Substitutions in a minibinder against a Streptomyces TetR/AcrR family protein

The surface covered by the binder was a stretch of short helices and loops, where leucine, valine and aromatic side chains lay among charged and polar ones. It belonged to the TetR/AcrR family transcriptional regulator C-terminal domain-containing protein from Streptomyces sp. TRM68367.

Target sequence: MRRLAERLGTGSTTLYWHVKTKDDVLDLALDAIFHDVPVPRGGGDWCRDVTALLTGWRAALLAHPWSAALLSRPMLGPNVLARSEFLYATLRAAGITGPHLTAAAYGLSNYVIGSALMQATWQPGDDDAAQRAAQEHVQAGADRYPTLAAHGPFTGGDWDTTFTLGLTYLLDGILANAVG

Starting binder sequence: SLLKELEEAYEELVEEVIEIFIKQIMKSKSAEEAKKFLDEAMEEIDEAMEEYQELKKEVEEEEEKEKKKKKKK

Here is the predicted structure of the unmutated complex.
């Protein structure tokens, strides 16, 4: 029988001793999602490395559809911490320090989590029935909501393109305001 | 010692329960399905803890009896 610690990539089994509640088991399961998130080698272009890490993070969240509704918890497991350490170290090596480092790291992390959560909410299992119903509702009220009817988030789901564009906006803003 | 052996058996049981239920949670298709497995995992862990504490008390009592026998009066 293989030990859970080996599967989670920790090498320590003492975490099992401290399981006292359902939340403890949930935290182990949530951390396990990140085991398969690739950590870039580092030492290259920081924007490319951050993009690769966060794209992998998003993919891991989407691959586990049970996770999105349960992500409202502090994440302190070893797999999450290893990825968070890489993110912070990469931003710091790019010259981002102090309050700018916190803002950049939180902004990027929250964007990934929020993007994955919204996608899972509106398109569970790639089922777009909720999006179609919302589009019909907004179209029925187009006199009151003309911009949403014409351009709103319910007119089509290119979640990958929207995510990539939003991430680019964040990285450009960080570069312009926190690196200089 | 028997206390050490009991502790190790308890640790191994909890590790097996967690490993089994983490696999089920990771494959779940909804938060409701994952919560079901969380509930089941905690039932198993709570049962293991109760059994461990009960057996630990019995072993500690037996070891105290053996100490009294060896002290001769």
């Amino acid at each position: 029988m293989r030990r859970l610690a080996e599967r989670l990539g920790t090498g320590s089994t003492t975490l099992y001793w401290h399981v006292k509640t359902k939340d403890d088991v949930l935290d182990l399961a949530l951390d396990a999602i990140f085991h398969d998130v690739p950590v870039p080698r580092g030492g290259g272009d920081w924007c490319r490395d951050v993009t690769a890490l966060l794209t992998g993070w998003r993919a891991a969240l989407l691959a586990h559809p049970w996770s999105a509704a349960l992500l409202s918890r502090p994440m302190l497991g070893p797999n999450v911490l290893a990825r968070s350490e890489f993110l912070y170290a990469t931003l710091r090596a790019a010259g981002i320090t102090g309050p700018h480092l916190t803002a950049a790291a939180y902004g990027l992390s929250n964007y990934v989590i929020g993007s994955a959560l919204m996608q899972a909410t509106w398109q569970p299992g790639d089922d777009d029935a909720a999006q179609r119903a919302a589009q019909e509702h907004v179209q029925a009220g187009a006199d009151r909501y003309p911009t949403l009817a014409a351009h709103g988030p319910f007119t089509g789901g290119d979640w990958d393109t929207t995510f990539t564009l939003g991430l680019t906006y964040l990285l450009d803003g960080i570069l312009a305001n926190a690196v200089g | 010692s028997l206390l050490k052996e009991l502790e190790e058996a308890y640790e191994e049981l909890v590790e097996e329960v967690i490993e089994i239920f983490i696999k089920q949670i990771m494959k779940s298709k909804s938060a409701e399905e994952a919560k079901k497995f969380l509930d089941e995992a905690m039932e198993e862990i709570d049962e293991a803890m109760e059994e461990y504490q009960e057996l630990k008390k019995e072993v500690e009592e037996e070891e105290e009896k053996e100490k009294k026998k060896k002290k001769k009066k």

The binder had 73 residues, with two helices joined by a loop. All structures and changes in binding were computed, and none was measured. Each design was made from the best one so far, called the parent, and compared with it. Residues below are the binder's unless marked as the target's.

The first design combined E15→M and A31→K. E15, in the first helix, had rested against target Y16, and A31, in the second, against target L70. The result was a poorer predicted binder. M15 found no lasting partner, K31 stayed against target L70, and E11 lost its hydrogen bond to target W17. Either the lost contact at 15 or a charge beside the leucine could have been responsible.

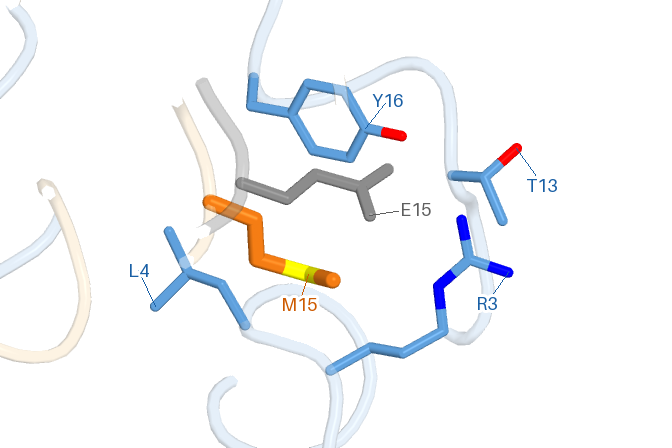
E15→M near target L4, T13 and Y16, with the old side chain in gray, the new one in orange and target residues in blue. Here and below, any dashes link polar atoms that lie close in one sampled model; the description keeps to bonds found in a majority of the models.

E11→P and I18→R came next, both in the first helix. E11 had leaned on target W17 and hydrogen-bonded to it, while I18 sat among target L4, Y16, V19 and L28. This was a far poorer predicted binder, and it could not be placed reliably on the target. Proline interrupts a helix's backbone hydrogen bonds, and arginine brings charge into a hydrophobic cluster, so either could have done the damage.

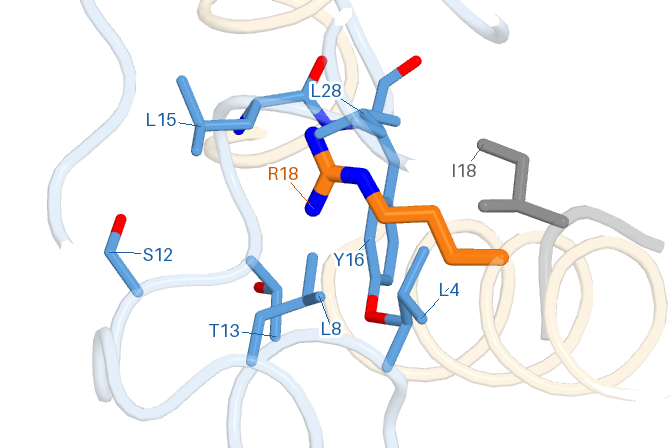
I18→R, with the variant laid onto the parent's pose, near target L4, L8, Y16 and L28.

E19→G replaced a residue with no regular partner, and the accompanying A34→G removed a methyl group that lay against target W66. Together they made a far poorer predicted binder. The binder moved, G34 only grazed the tryptophan, and I22 and I25 lost contact with target L28 and A29, respectively. Glycine favors flexibility, so both helices may have loosened.

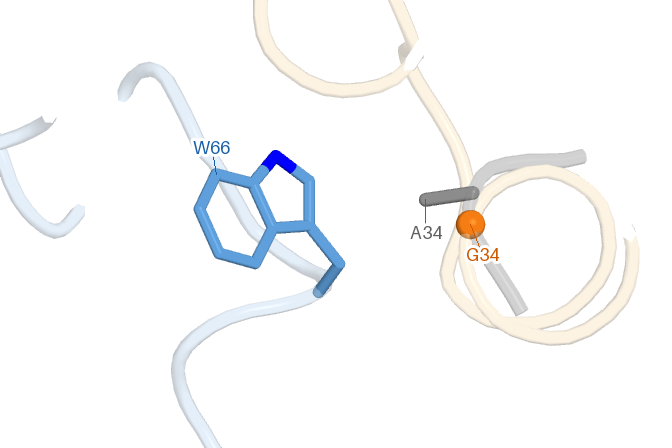
A34→G beside target W66, with the old binder laid onto the new pose.

Another design paired E16→F with I25→A. E16 had no consistent contact, whereas I25 touched target A29 and W66 and shared a backbone hydrogen bond with the latter. It was a much poorer predicted binder, with no trustworthy bound arrangement. Losing hydrophobic bulk at 25 was a plausible cause, although the phenylalanine could also have contributed.

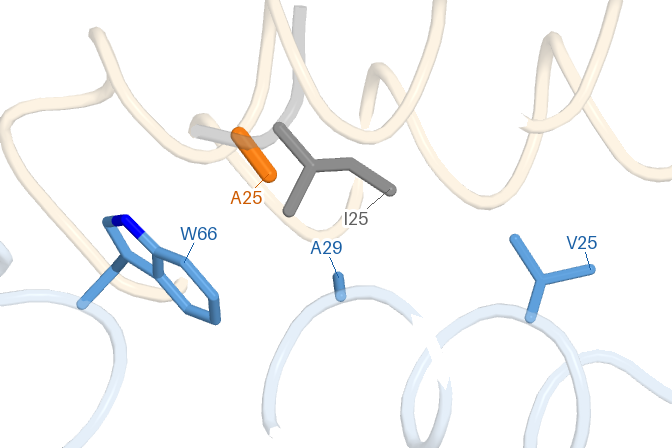
I25→A with target V25, A29 and W66.

E15→S and V17→I altered the glutamate against target Y16 and a valine with no regular contact. The pair gave a better predicted binder and was carried forward. S15 nestled against target T14 and Y16 and hydrogen-bonded to their backbone, I17 brushed target R3, and E12 gained a bond to the backbone of target S12. A short hydroxyl side chain may suit the exposed backbone of this loop, but neither substitution was tested alone.

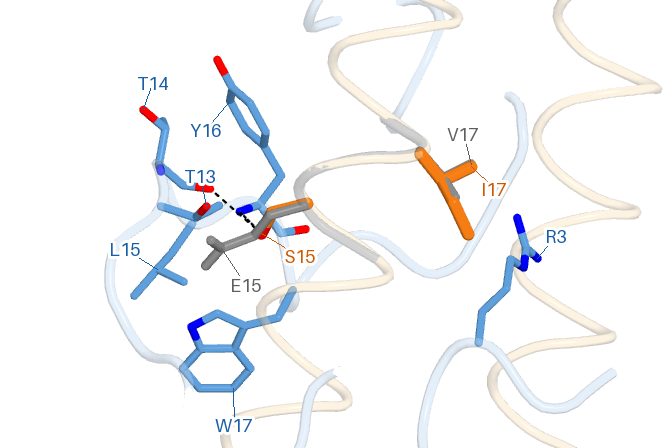
E15→S and V17→I near target R3, T14 and Y16, with the old binder laid onto the new pose.

L13→E put an acid where leucine had lain against target R3, L4 and R7. The design was about as good a predicted binder as the parent and was not kept. E13 retained those neighbors and hydrogen-bonded to the backbone of target L4. Nearby arginines probably made the charge acceptable, offsetting the loss of hydrophobic surface.

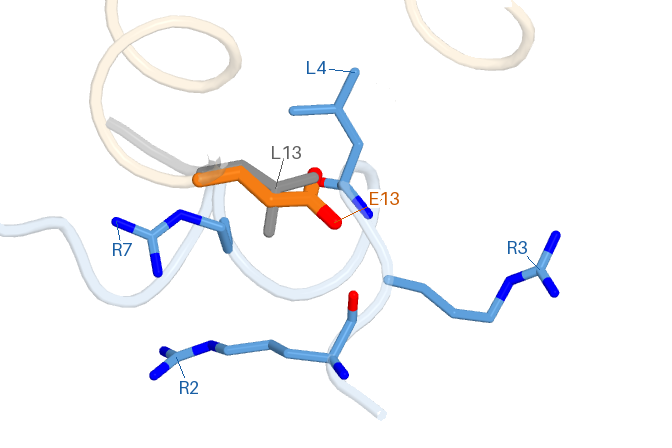
L13→E with target R2, R3, L4 and R7.

E54→L changed a second-helix residue that did not regularly reach the target. It yielded neither a better nor a poorer predicted binder. The leucine also went without a partner, so its hydrophobic surface presumably had nothing to cover.

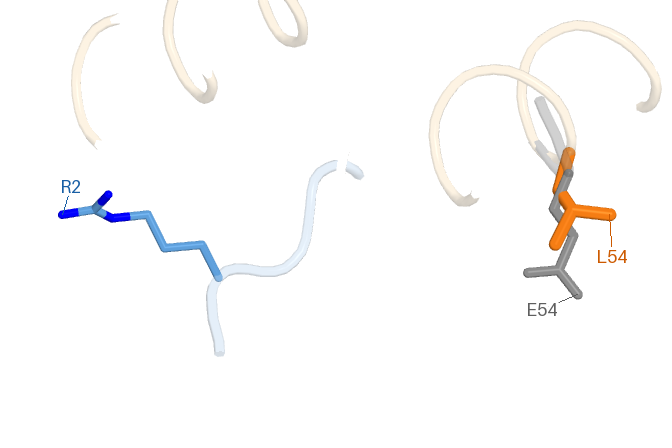
E54→L with target R2.

I25→V trimmed a single carbon from the isoleucine against target A29 and W66. It produced a far poorer predicted binder. V25 kept its contact and backbone hydrogen bond with target W66 but no longer reached target A29, and farther away E12 lost its bonds to target T10 and S12. Isoleucine apparently filled a space that valine could not, which also fitted the earlier result with alanine.

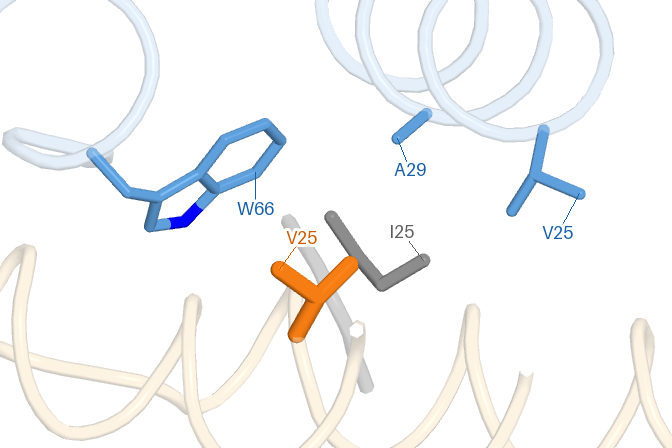
I25→V with target V25, A29 and W66.

E11→A shortened a side chain that, in this parent, rested on target W17 without a hydrogen bond. The design was a comparable predicted binder, and the parent stayed. Alanine still touched the tryptophan, suggesting that the carboxylate had added little. This also suggested that losing the glutamate was not what had hurt the design containing P11.

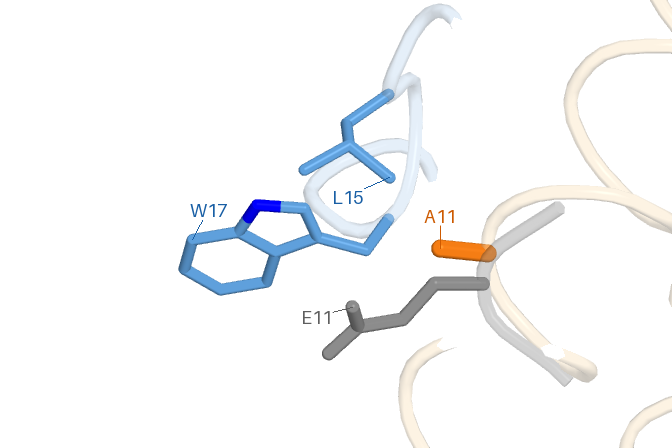
E11→A with target L15 and W17.

In the second helix, E47→Y replaced a glutamate that only skimmed target M1. As a predicted binder, it was level with the parent. The tyrosine settled against nothing on the target, probably because the position was too peripheral for a ring to help.

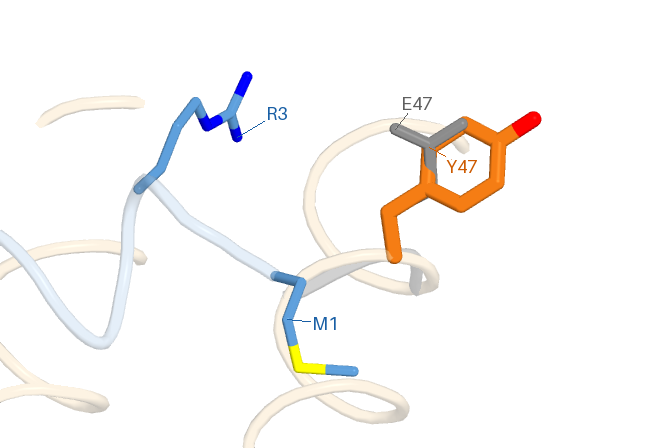
E47→Y with target M1 and R3.

A9→W was combined with E47→M. A9 had touched target R7 and L8, while E47 had only its faint contact with target M1. Again the design was an equivalent predicted binder and was set aside. Neither new side chain held on to the target, and L6 lost contact with target L8. Such losses without a penalty suggested that this edge contributed little.

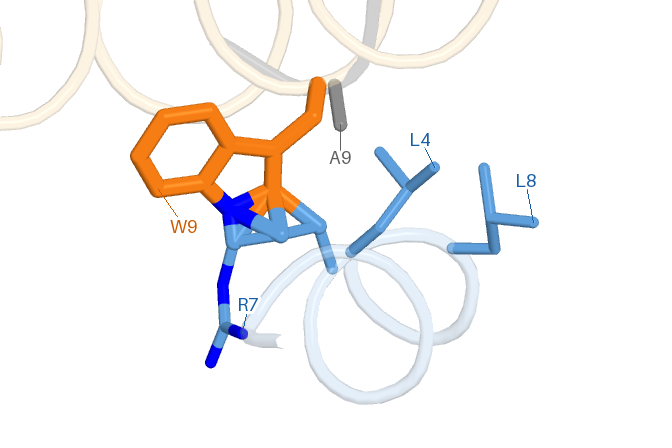
A9→W with target L4, R7 and L8.

K35→E reversed the charge of a second-helix residue that had just brushed target L70. This made a better predicted binder, which became the parent. E35 formed a salt bridge with target K22, already the partner of D39 in the starting binder, and L38 gained contact with that lysine too. Replacing a like charge with an opposite one near it was the likely benefit.

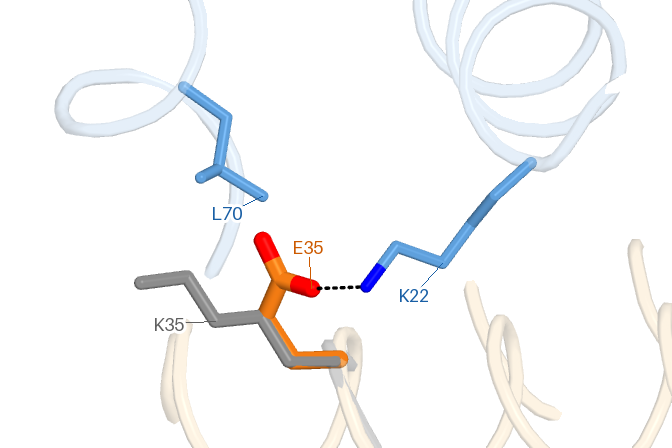
K35→E with target K22 and L70.

One helical turn along, L38→A shrank a side chain that met target K22, V25 and L26. The design was a better predicted binder and took over as parent. Alanine kept the same neighbors, while A41 now reached target V25 and M42 added target K20 and V25. Leucine may have propped the helix away from the target, with the smaller residue letting its neighbors settle closer.

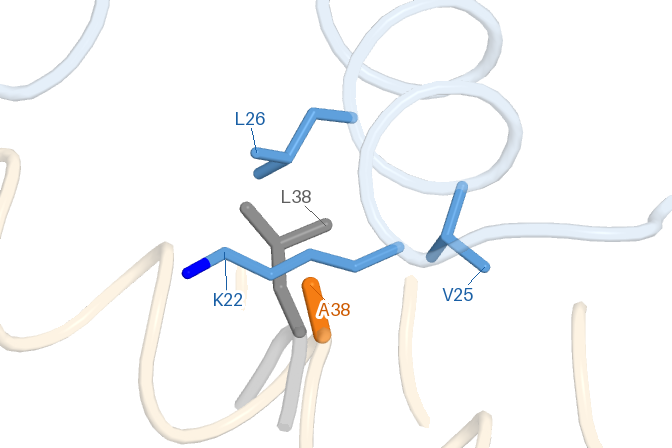
L38→A with target K22, V25 and L26.

E5→Q and E12→A removed two acids from the first helix. E5 had grazed target L8, and E12 had a salt bridge with target R7 in this parent. The outcome was a similar predicted binder, which was not retained. Q5 remained marginal, and A12 lay against target S12. The salt bridge seemed dispensable, as ion pairs exposed to water often are.

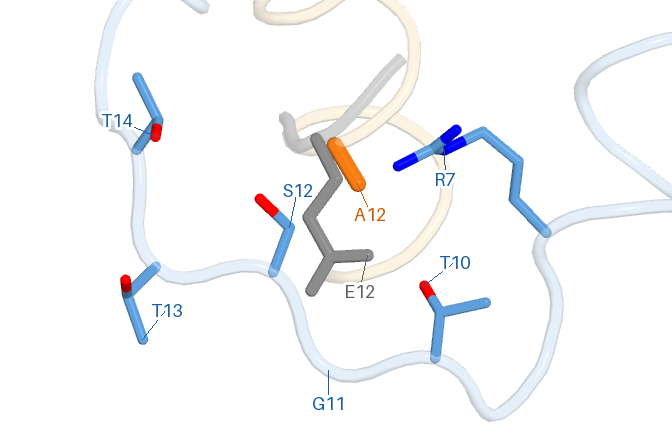
E12→A with target R7, T10 and S12.

E51→R replaced a second-helix glutamate that touched target L4 and hydrogen-bonded to the backbone of target L4 and A5. The design was no better or worse a predicted binder, so the parent stood. R51 had no stable partner, and the binding arrangement changed, with target L4 leaving L6 and meeting E19 and I22. The new contacts may have compensated for the old, hinting that this end of the target could be accommodated in more than one way.

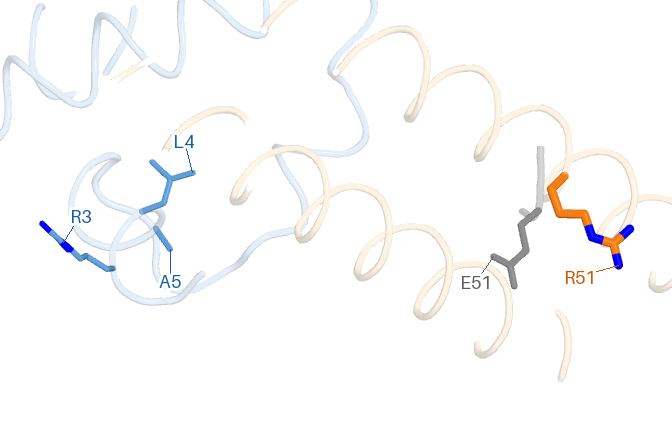
E51→R with target R3, L4 and A5.

S15→N came with A31→I. The serine by now hydrogen-bonded to the backbone of target L15, and the alanine still touched target L70. This design matched the parent as a predicted binder and was not adopted. N15 rested on target L15 without the bond, I31 reached target A69 as well as L70, and the salt bridge from E35 to target K22 disappeared. Gains and losses may have canceled.

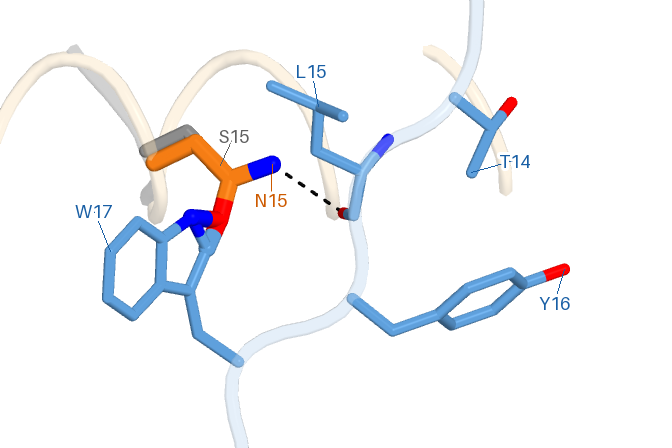
S15→N with target T14, L15, Y16 and W17.

E8→N changed a first-helix residue with no persistent target contact. It was much the same predicted binder as the parent. Asparagine made no contact either, so this charge probably mattered little to the interface.

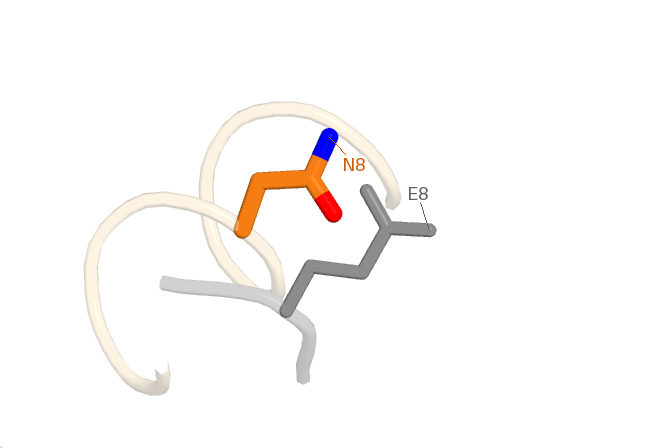
E8→N, with no target residue close enough to be drawn.

L13→E and A31→I were then tried together, replacing the leucine against target R3, L4 and R7 and the alanine against target L70. They gave an equally good predicted binder, leaving the parent in place. E13 gave up target R3 and L4 but formed a salt bridge with target R7. I31 again added target A69, and E35 again lost its salt bridge, so the larger residue at 31 may have traded one interaction for another.

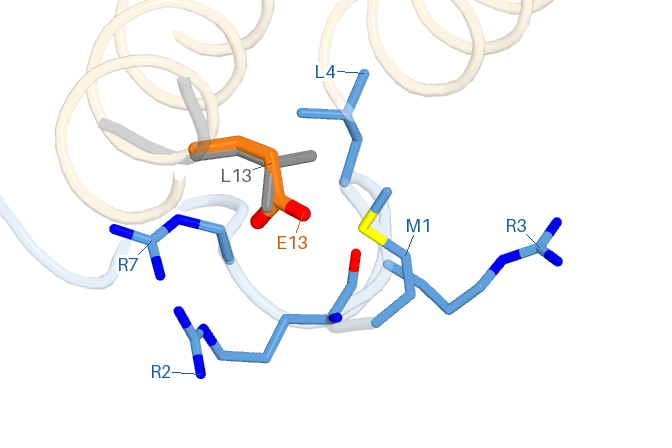
L13→E with target R3, L4 and R7.

The best design overall carried E15→S, V17→I, K35→E and L38→A. It was a far better predicted binder than the starting sequence, and its interface was modelled with confidence.

Final binder sequence: SLLKELEEAYEELVSEIIEIFIKQIMKSKSAEEAEKFADEAMEEIDEAMEEYQELKKEVEEEEEKEKKKKKKK

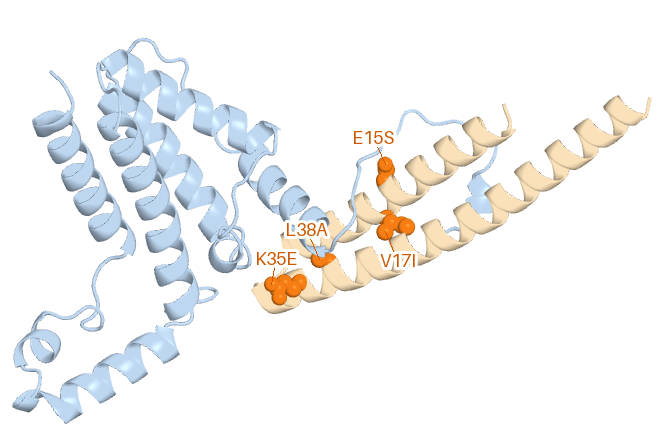
The final complex, with the target in pale blue, the binder in pale orange and the side chains that differ from the start as orange spheres.

The predictions favored a closely fitted hydrophobic center around target A29 and W66. Isoleucine at 25 was the clearest requirement, since even valine fell far short. M26, S28 and A34 also surrounded the tryptophan, and I18 and I22 extended the hydrophobic surface to target V19 and L28, although none of these was varied alone. Along the second helix, the predictions favored small alanine at 38, facing target V25 and L26, and glutamate at 35, joining D39 near target K22. A small polar residue at 15 appeared to suit the target's loop, though it was only changed alongside other residues.

The things to avoid were a shorter side chain at 25, leucine's bulk at 38 and lysine at 35. On the weaker evidence of paired substitutions, so were glycine or proline within the helices, arginine at 18, methionine at 15 and lysine at 31. Positions 5, 8, 9, 11, 12, 13, 47, 51 and 54 accepted the substitutions tried with little change in predicted binding.